# Shaping a minibinder for GatD

The target was the GatD subunit of lipid II isoglutaminyl synthase (glutamine-hydrolyzing), from Actinomycetota.

Target sequence: MTVTFLHLFPQQLGLNGETGNLDCLVKRLQWSGIEARVVVFDGSSSIPENIDAVFIGSGTLAGALEALERLGDQQGRLRELASEGVPFFALGLGWEILGESIQLLDGKLITGSGIFPSRSVRTKERASAECFGFDDFDNLTTGYANHSAEIELFEGVHPLIQLKAGFGNSSMSFAGLRPSEGLIAGNLMASRLNGPLLPLNPHLADQFLDLVSKKSRFSYRQESKEAEKADSYATRARIELSQRLAR

Starting minibinder: MESIATTAYKLFVRLVVFPEEVDREKMKREIERVIEELDDDDDDDDDEDEDDRTESRFVSGLARKMFRMLSDD

This is the structural model for those sequences.
């Protein structure tokens, strides 16, 4: 079994080490004895058959809008993959262009791919913060927020992370509760946290690989010595970063 | 050409995702350069740079932790 990742627009959406997130997913499969490969989509050809997972990183607004244009008529193919249950991991503006829409500062509405159940409104103010919180399994999760958009999740859609510090999807969602970050819906996972996210939070990588393993019908159990070492480094980093924020 | 934040993130990816390719003493020197650049930047309290200071604190925390982990292991 070779697990095939479709990597969308690494040239436009590969800023700030975003490929490190995909490298983390690939290496964790390899450490568990599962072969993995990556197919790049840059808009110059059709999406091939037999895609097991889709990954899209973040970048600038201009890069993301270019990627959306280049996606063109292949958006239908991506929607088909999503409707068939192929897992998608989307980061930052890569998440935003795969949502319902992006509203620009001048009010113009950009129609997204409609895959992720969310919509985005660009803002003048940049949200920049060190963040920590917990996923649904109470795993300490950390990162750095640096974005200029409010993201609204559709009704009933669950966030990926409940934050204790930093900025999440929307500042307007503070009904006396801590902010929420990211999205998880079926086989879709998304976040705007950097760090990079998955090397720093390998429990999220394993959560995504569990989704891939169920969809593509293979067994995934991360018990390797390599992952044990990587997880130890990441855990030590997360603890230090969160302790500083808690003080 | 890369920002100091991107440099630090790439070092962390190398440490965590590609540990078999890490030269520990070379990486410690690369991390020290990151820390030095961050310390040299931390002047000037006038701060329309509040977002830059926030990023620098996160990156400095990550870099210092990486250095300690390489020194302790």
């Amino acid at each position: 079994m070779t697990v095939t990742f479709l990597h969308l627009f690494p040239q436009q959406l590969g800023l700030n080490g975003e490929t490190g997130n995909l490298d983390c997913l690939v290496k964790r499969l390899q450490w568990s004895g599962i072969e993995a490969r990556v197919v790049v989509f840059d808009g110059s050809s059709s999406i091939p058959e037999n895609i097991d997972a889709v990954f899209i990183g973040s970048g600038t607004l201009a890069g993301a809008l270019e990627a959306l244009e280049r996606l063109g008529d292949q958006q239908g193919r991506l929607r088909e993959l999503a409707s068939e249950g192929v897992p998608f991991f989307a980061l930052g503006l890569g998440w935003e262009i795969l949502g319902e829409s992006i509203q620009l500062l001048d009010g113009k509405l950009i129609t997204g791919s409609g895959i992720f159940p969310s919509r985005s409104v660009r803002t003048k103010e940049r949200a920049s913060a060190e963040c920590f919180g917990f996923d649904d399994f109470d795993n300490l999760t950390t990162g750095y927020a640096n974005h200029s958009a409010e993201i609204e999740l559709f009704e009933g859609v669950h966030p990926l992370i409940q934050l204790k510090a930093g900025f999440g999807n929307s500042s307007m969602s503070f009904a006396g509760l801590r902010p929420s970050e990211g999205l998880i819906a079926g086989n879709l996972m998304a976040s705007r946290l950097n760090g990079p996210l998955l090397p720093l939070n390998p429990h999220l990588a394993d959560q995504f690989l569990d989704l891939v393993s169920k969809k593509s019908r293979f067994s995934y159990r991360q018990e390797s010595k390599e992952a044990e070492k990587a997880d130890s480094y990441a855990t030590r980093a997360r603890i230090e970063l969160s302790q500083r924020l808690a003080r | 050409m890369e920002s100091i934040a991107t440099t630090a993130y790439k070092l962390f990816v190398r440490l965590v995702v590609f540990p078999e390719e890490v030269d520990r003493e070379k990486m410690k020197r690369e991390i020290e350069r990151v820390i030095e650049e961050l310390d040299d930047d931390d002047d000037d309290d006038d701060d329309e740079d509040e977002d830059d200071r926030t990023e620098s604190r996160f990156v400095s925390g990550l870099a210092r932790k990486m250095f300690r982990m390489l020194s302790d292991d």

All structures and effects on binding described here were computed predictions, not measurements.

## Helix 1 and the target surface near P199 and K27

We began with V16->R in the binder's first helix, a mutation predicted to be severely damaging. In the parent, meaning the best design so far, V16 rested against the target's P199 and A230. With arginine, the binder could no longer be placed reliably on the target. A long, charged side chain probably suited this nonpolar spot poorly, and the parent stayed.

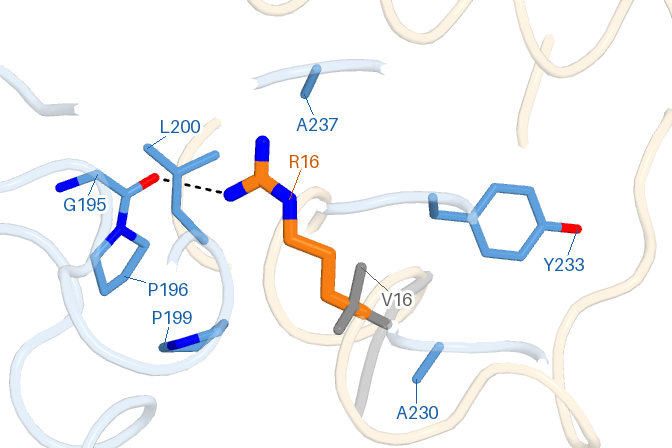
V16->R, with the old side chain in gray, the new one in orange, and target residues including P199, L200 and A230 in blue. Here and below, any dashes link polar atoms that lie close in one sampled model; a bond that most other predictions lack is treated as absent in the text.

The next step, E20->Q in the same helix, left predicted affinity essentially unchanged. The glutamate had formed a salt bridge with target K27, whereas the neutral glutamine only grazed target E226. Elsewhere, binder D49 gained a salt bridge to target R126. Either the K27 pairing mattered little or its loss was offset. The mutation was not kept.

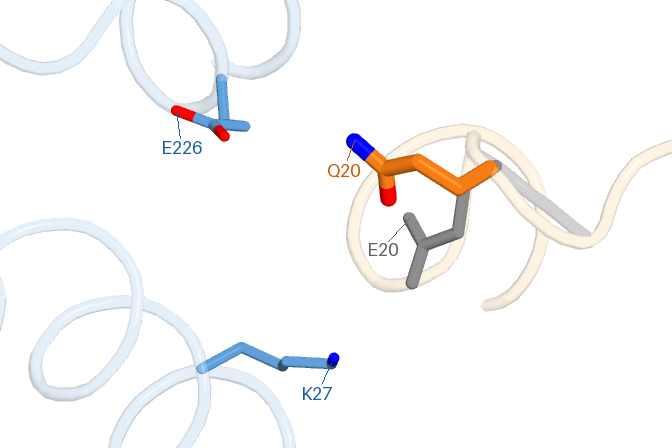
E20->Q, shown with target K27 and E226.

Back at position 16, V16->F was predicted to diminish binding sharply. The ring kept contact with target P199 and traded A230 for L200, Y233 and A234, while binder P19 came against target A230. But binder F12 lost its hold on the target's P199, L200 and A237. The larger residue seems to have displaced a neighbor that already filled this surface, so valine remained.

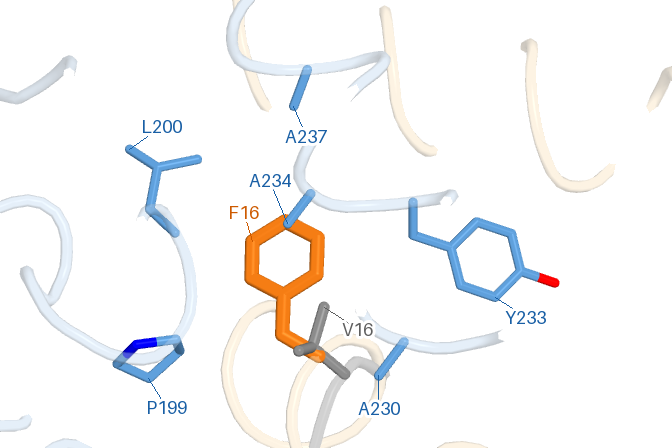
V16->F among target P199, L200, A230, Y233, A234 and A237.

## Helices 1 and 3, facing target Y144 and Y233

One step combined L15->F in helix 1 with F58->I and L62->M in helix 3, and predicted affinity was far lower. In the parent, L15 leaned on target Y233, and L62 lightly brushed target G195, A237 and L241. F58 lay across the target's E130, G143, Y144, G195 and L241, with a backbone hydrogen bond to E130. The variant had no dependable binding arrangement and was dropped. Losing that broad aromatic surface was a plausible cause, although the mutations were not tested separately.

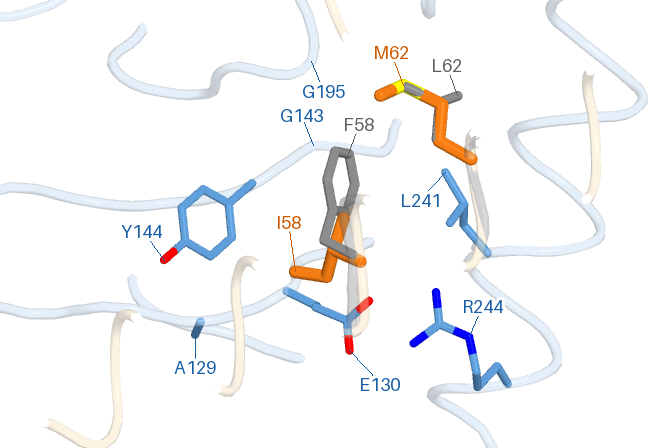
F58->I and L62->M, laid onto the parent's pose, with target residues including E130, Y144, G195 and L241.

Another combination, L15->I, P19->E and E55->L, was predicted to be highly damaging. Besides the contact between L15 and target Y233, the parent had P19 at the fringe of target W31, and E55 lying against target Y144 with a backbone hydrogen bond to it. The modelled complex was too uncertain to show what replaced these contacts or which mutation was responsible. We stayed with the parent.

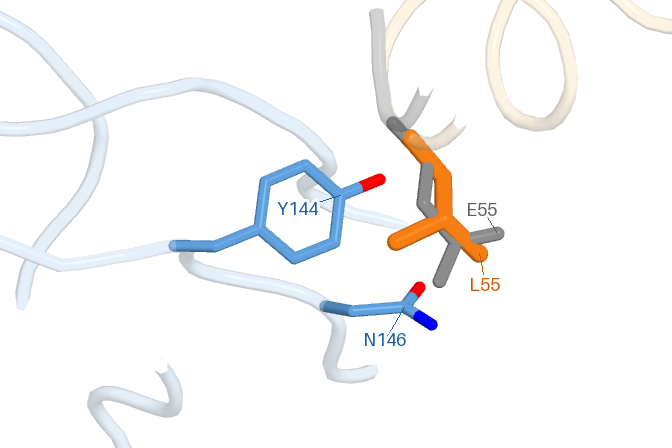
E55->L beside target Y144 and N146.

## Along the target helix bearing Y233 and R236

M69->K, late in binder helix 3, was predicted to diminish binding. Methionine had touched both Y233 and R236 of the target. Lysine held only Y233, and binder F12 slipped away from target A237. Bringing a positive charge toward an arginine was probably less favorable than offering it an uncharged surface. Methionine stayed.

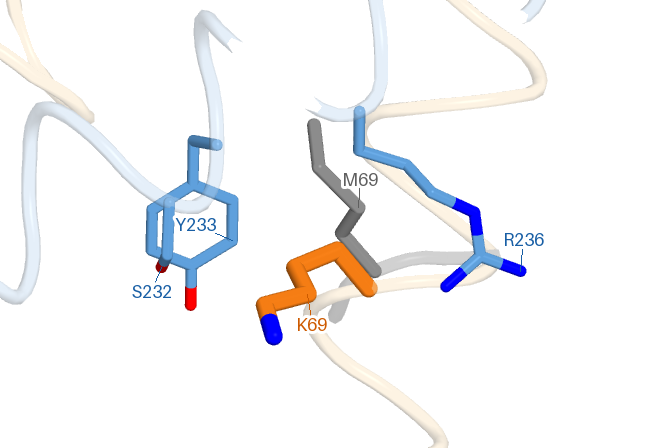
M69->K with target S232, Y233 and R236.

Next came T6->V, R24->H and D73->E, which together were predicted to be tolerated. Valine loosened the contact that T6 had made with target N16. In helix 2, histidine skimmed target Y233 just as arginine had. At the binder's tail, glutamate preserved the hydrogen bond to that tyrosine and also rested against it. These modest changes brought no net gain and were not carried forward.

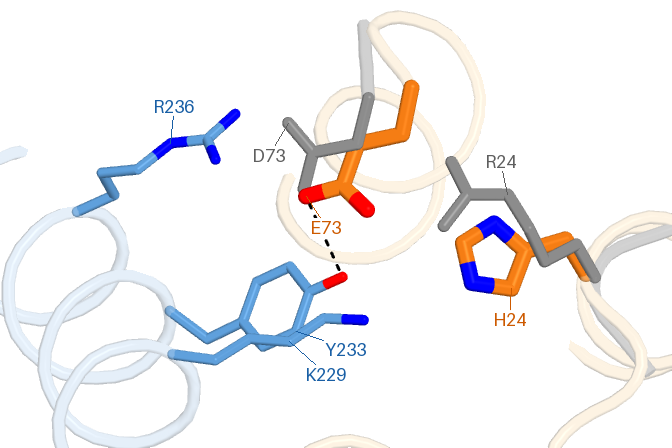
D73->E and R24->H near target K229, Y233 and R236.

## The end of helix 1 and the face of helix 3

With V17->L, E20->R and F58->L, predicted affinity was much lower. V17 had nestled among the target's D23, C24, K27 and P199, but leucine retained only D23 and C24. Reversing the charge at position 20 moved its salt bridge from target K27 to E226. L58 met target A129, E130 and Y144, giving up G143, G195, L241 and the backbone hydrogen bond to E130.

Binder Y9 gained target Y144, but binder V16, T54 and K65 lost target P199, A129 and A237, respectively. This suggested a poorer fit across the interface, which could not be pinned on one mutation. The set was discarded.

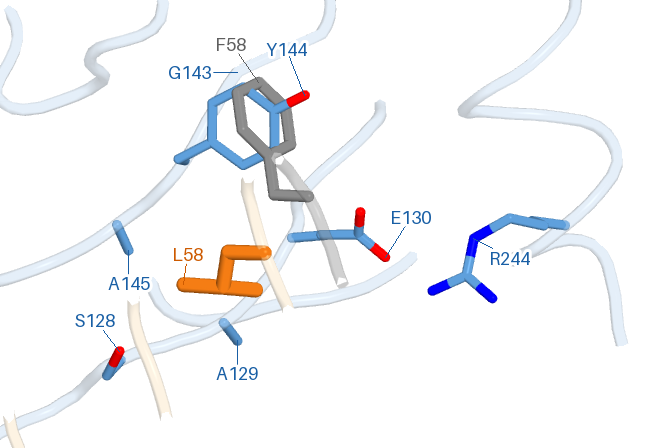
F58->L with target residues including A129, E130, G143 and Y144.

The step that joined P19->G, E20->M and M69->A was predicted to diminish binding greatly. Glycine lost proline's faint contact with target W31, and methionine merely brushed target E226, leaving binder E21 to pair with target K27. Alanine reached target Y233 but not R236. Binder K65 also parted from target R236, and binder F12 from target A237. Reduced packing and a more flexible backbone at position 19 may both have contributed. The parent was retained.

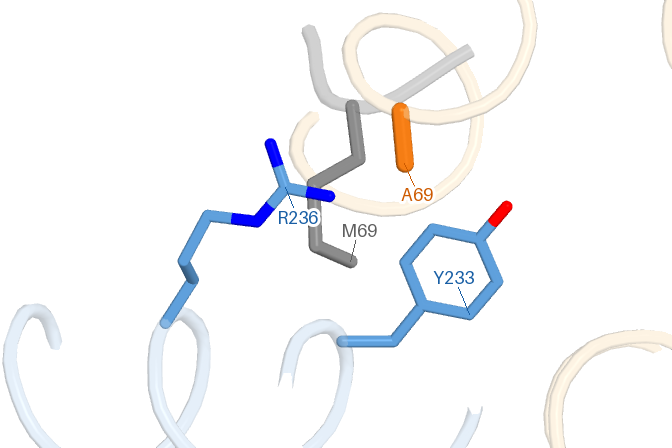
M69->A next to target Y233 and R236.

On its own, E55->Q was predicted to be neutral. Glutamine still lay against target Y144, although the backbone hydrogen bond disappeared. Apparently neither that bond nor the negative charge was essential here. The parent kept its glutamate.

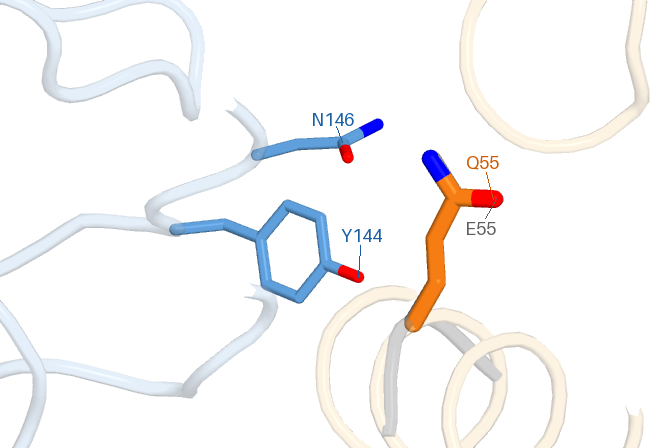
E55->Q alongside target Y144 and N146.

Further along helix 3, K65->Q was predicted to boost binding. Lysine had been in a mixed position: it touched the target's R236, A237 and E240 and formed a salt bridge with E240, but its positive charge sat close to that of R236. Glutamine simply rested against E240. Around it, binder M69 gained target A237, binder D73 paired with target K229, and binder R24 drew near the like charge of K229, while binder R68 lost its salt bridge to target E240.

Relief from repulsion by R236, together with these adjustments, may have outweighed the lost salt bridges. This variant became the new parent.

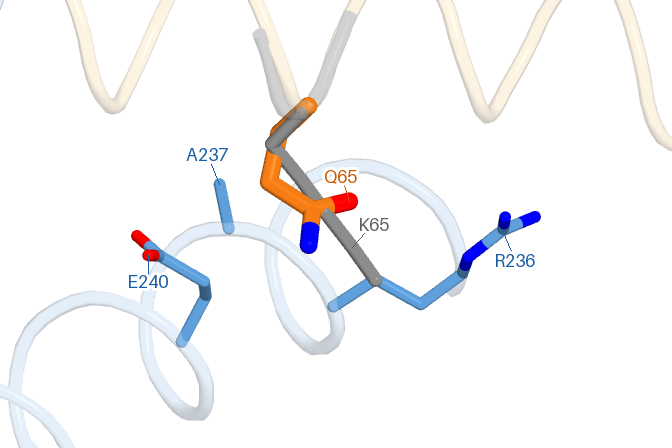
K65->Q facing target R236, A237 and E240.

## The target loop at G195 and P196

In helix 1 of that parent, Y9->F was predicted to be tolerated. Tyrosine had contacted the target's N16, G195 and P196, and phenylalanine kept G195 and P196. The hydroxyl and the contact with N16 therefore seemed to add little, and the mutation was not adopted.

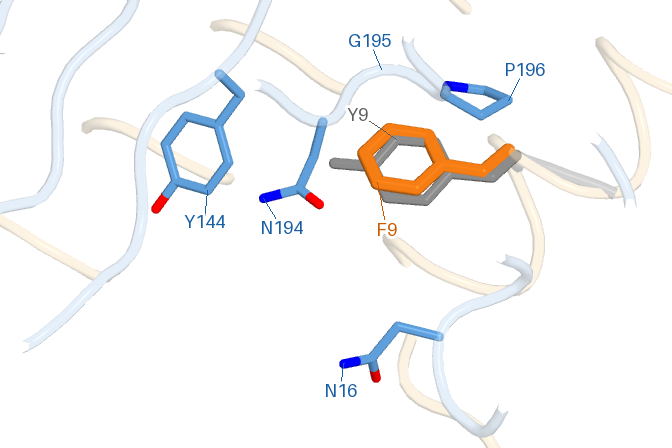
Y9->F with target N16, Y144, N194, G195 and P196.

Removing the whole ring with Y9->A also left predicted affinity about where it had been. Alanine touched only target P196, having lost both N16 and G195. The contacts did not explain why this cost so little, a reminder that a large interface residue need not be an important one. Tyrosine remained in the parent.

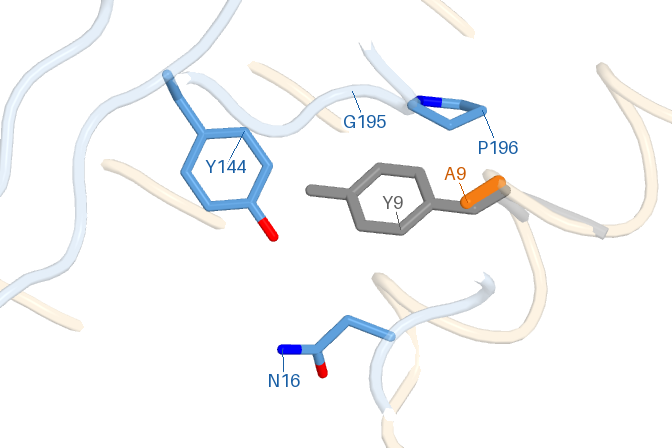
Y9->A with target N16, Y144, G195 and P196.

## Target W31 and the helix from E226 to E240

P19->H, Q65->A and M69->I arrived together and were predicted to be advantageous. Where proline had hardly reached target W31, histidine settled against W31, E226, K229 and A230 and formed a hydrogen bond to the E226 backbone. Alanine at 65 kept target E240 and added A237. Isoleucine at 69 kept target Y233 and R236 but let go of A237.

Binder E20 gained a hydrogen bond to target W31 and came against target E226, despite their like charges. Binder V16 lost a contact with target Y233, and target K229 lost both its salt bridge with binder D73 and its unfavorable closeness to binder R24. The new patch around histidine was an attractive explanation, but no variant isolated it. All three mutations passed into the new parent.

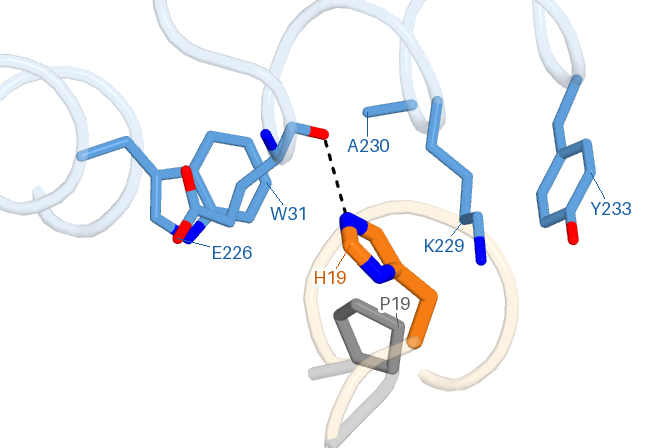
P19->H among target W31, E226, K229, A230 and Y233.

## Around the rim: target Y144, Y233, R126 and G17

E55->M made no appreciable difference to predicted binding. Methionine reproduced glutamate's contact and backbone hydrogen bond with target Y144, while binder D52 lost its salt bridge to target R126. As with glutamine earlier, an uncharged side chain of similar reach seemed sufficient. The parent was unchanged.

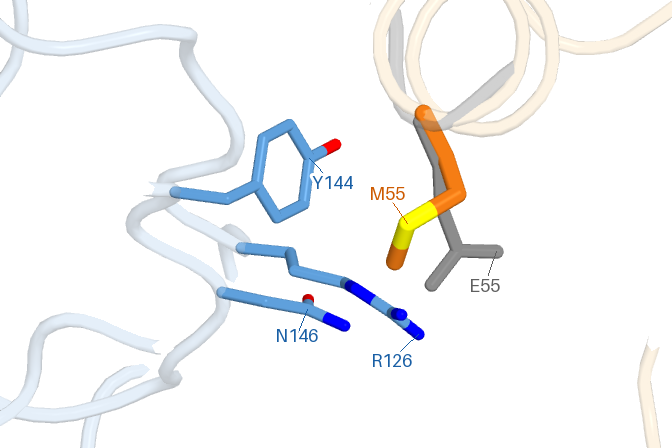
E55->M near target R126, Y144 and N146.

D73->E, this time alone, was predicted to be tolerated. Aspartate had made a hydrogen bond to target Y233 and a salt bridge to target R236. The longer glutamate kept the hydrogen bond and exchanged the salt bridge for closer contact with the tyrosine. It looked like an even trade, and aspartate stayed.

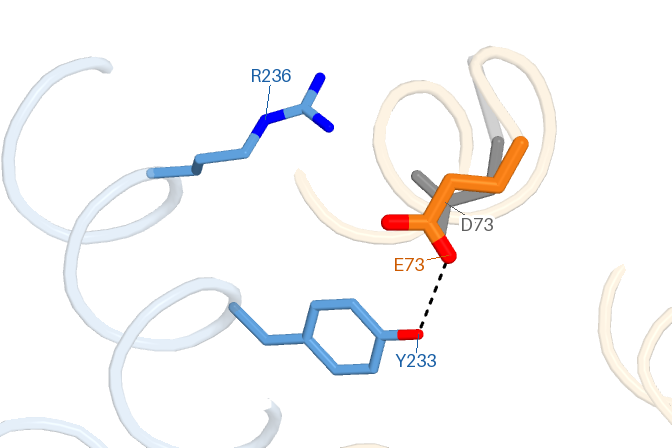
D73->E beside target Y233 and R236.

With D51->G, early in helix 3, predicted affinity held steady. Aspartate had lain against target R126 and S128, forming a hydrogen bond with the serine. Glycine instead made backbone hydrogen bonds to target S128 and Y144, which may have compensated for the missing side chain. It was not taken forward.

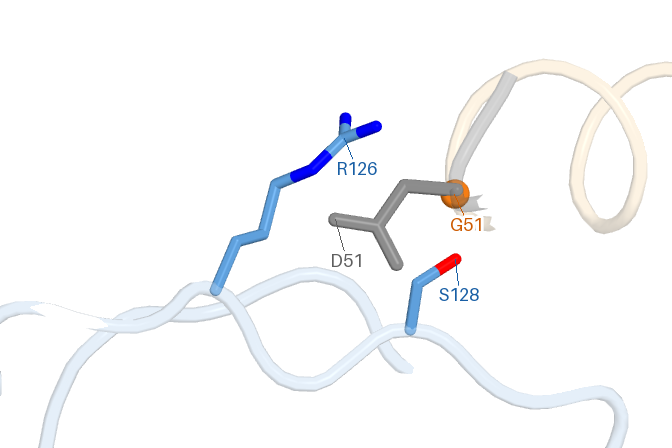
D51->G with target R126 and S128.

In helix 1, K10->N was predicted to be neutral. Lysine had no consistent contact with the target, and asparagine only just reached target G17, so there was probably little to lose or gain. The parent stood.

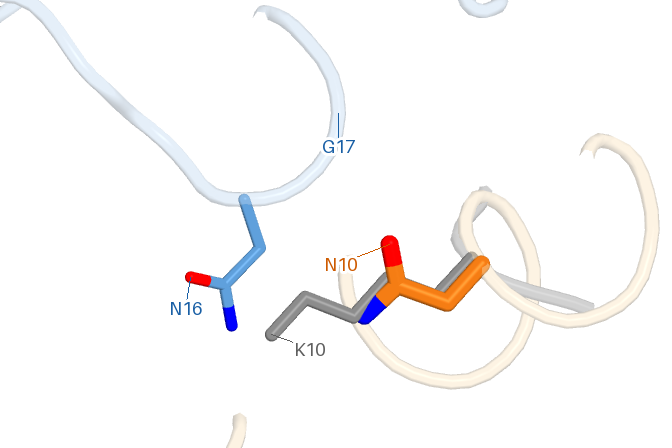
K10->N near target N16 and G17.

## The whole interface

The best design overall carried P19->H, K65->A (by way of glutamine) and M69->I. Its interface was modelled with confidence, and its predicted binding was far better than that of the starting design.

Final sequence: MESIATTAYKLFVRLVVFHEEVDREKMKREIERVIEELDDDDDDDDDEDEDDRTESRFVSGLARAMFRILSDD

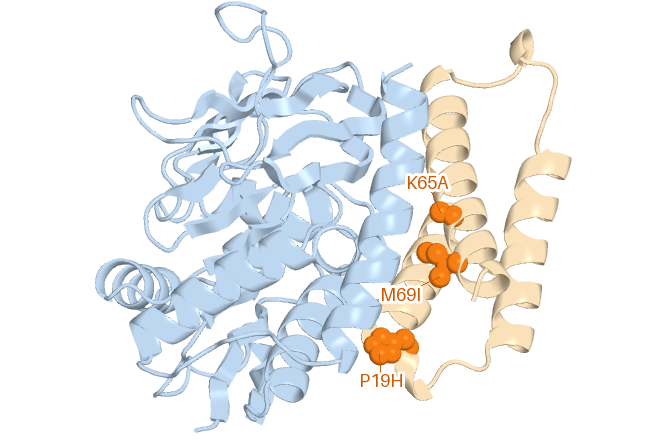
The final complex, with the target in pale blue, the binder in pale orange, and side chains that differ from the start as orange spheres.

So what did GatD want from a binder? The predictions favored a nonpolar center, with binder F12, V16 and V17 covering the region around target P199, and F58 spanning target Y144, G195 and L241. Position 16 favored compact valine over bulky phenylalanine or charged arginine. The case for an aromatic ring at 58, valine at 17 and leucine at 15 was less direct, because their replacements fared badly only in combinations.

Along the target helix from E226 to E240, the predictions favored an uncharged residue at 65, such as glutamine or alanine, and a sizeable nonpolar one at 69, such as methionine or isoleucine. Histidine at 19 extended the interface toward target W31 as part of a favorable combination. Binder positions 9, 10, 20, 51, 55 and 73 each accepted the single mutations tried. The main things to avoid, by these predictions, were crowding or charging position 16, thinning the packing at the center, and placing a positive charge beside target R236.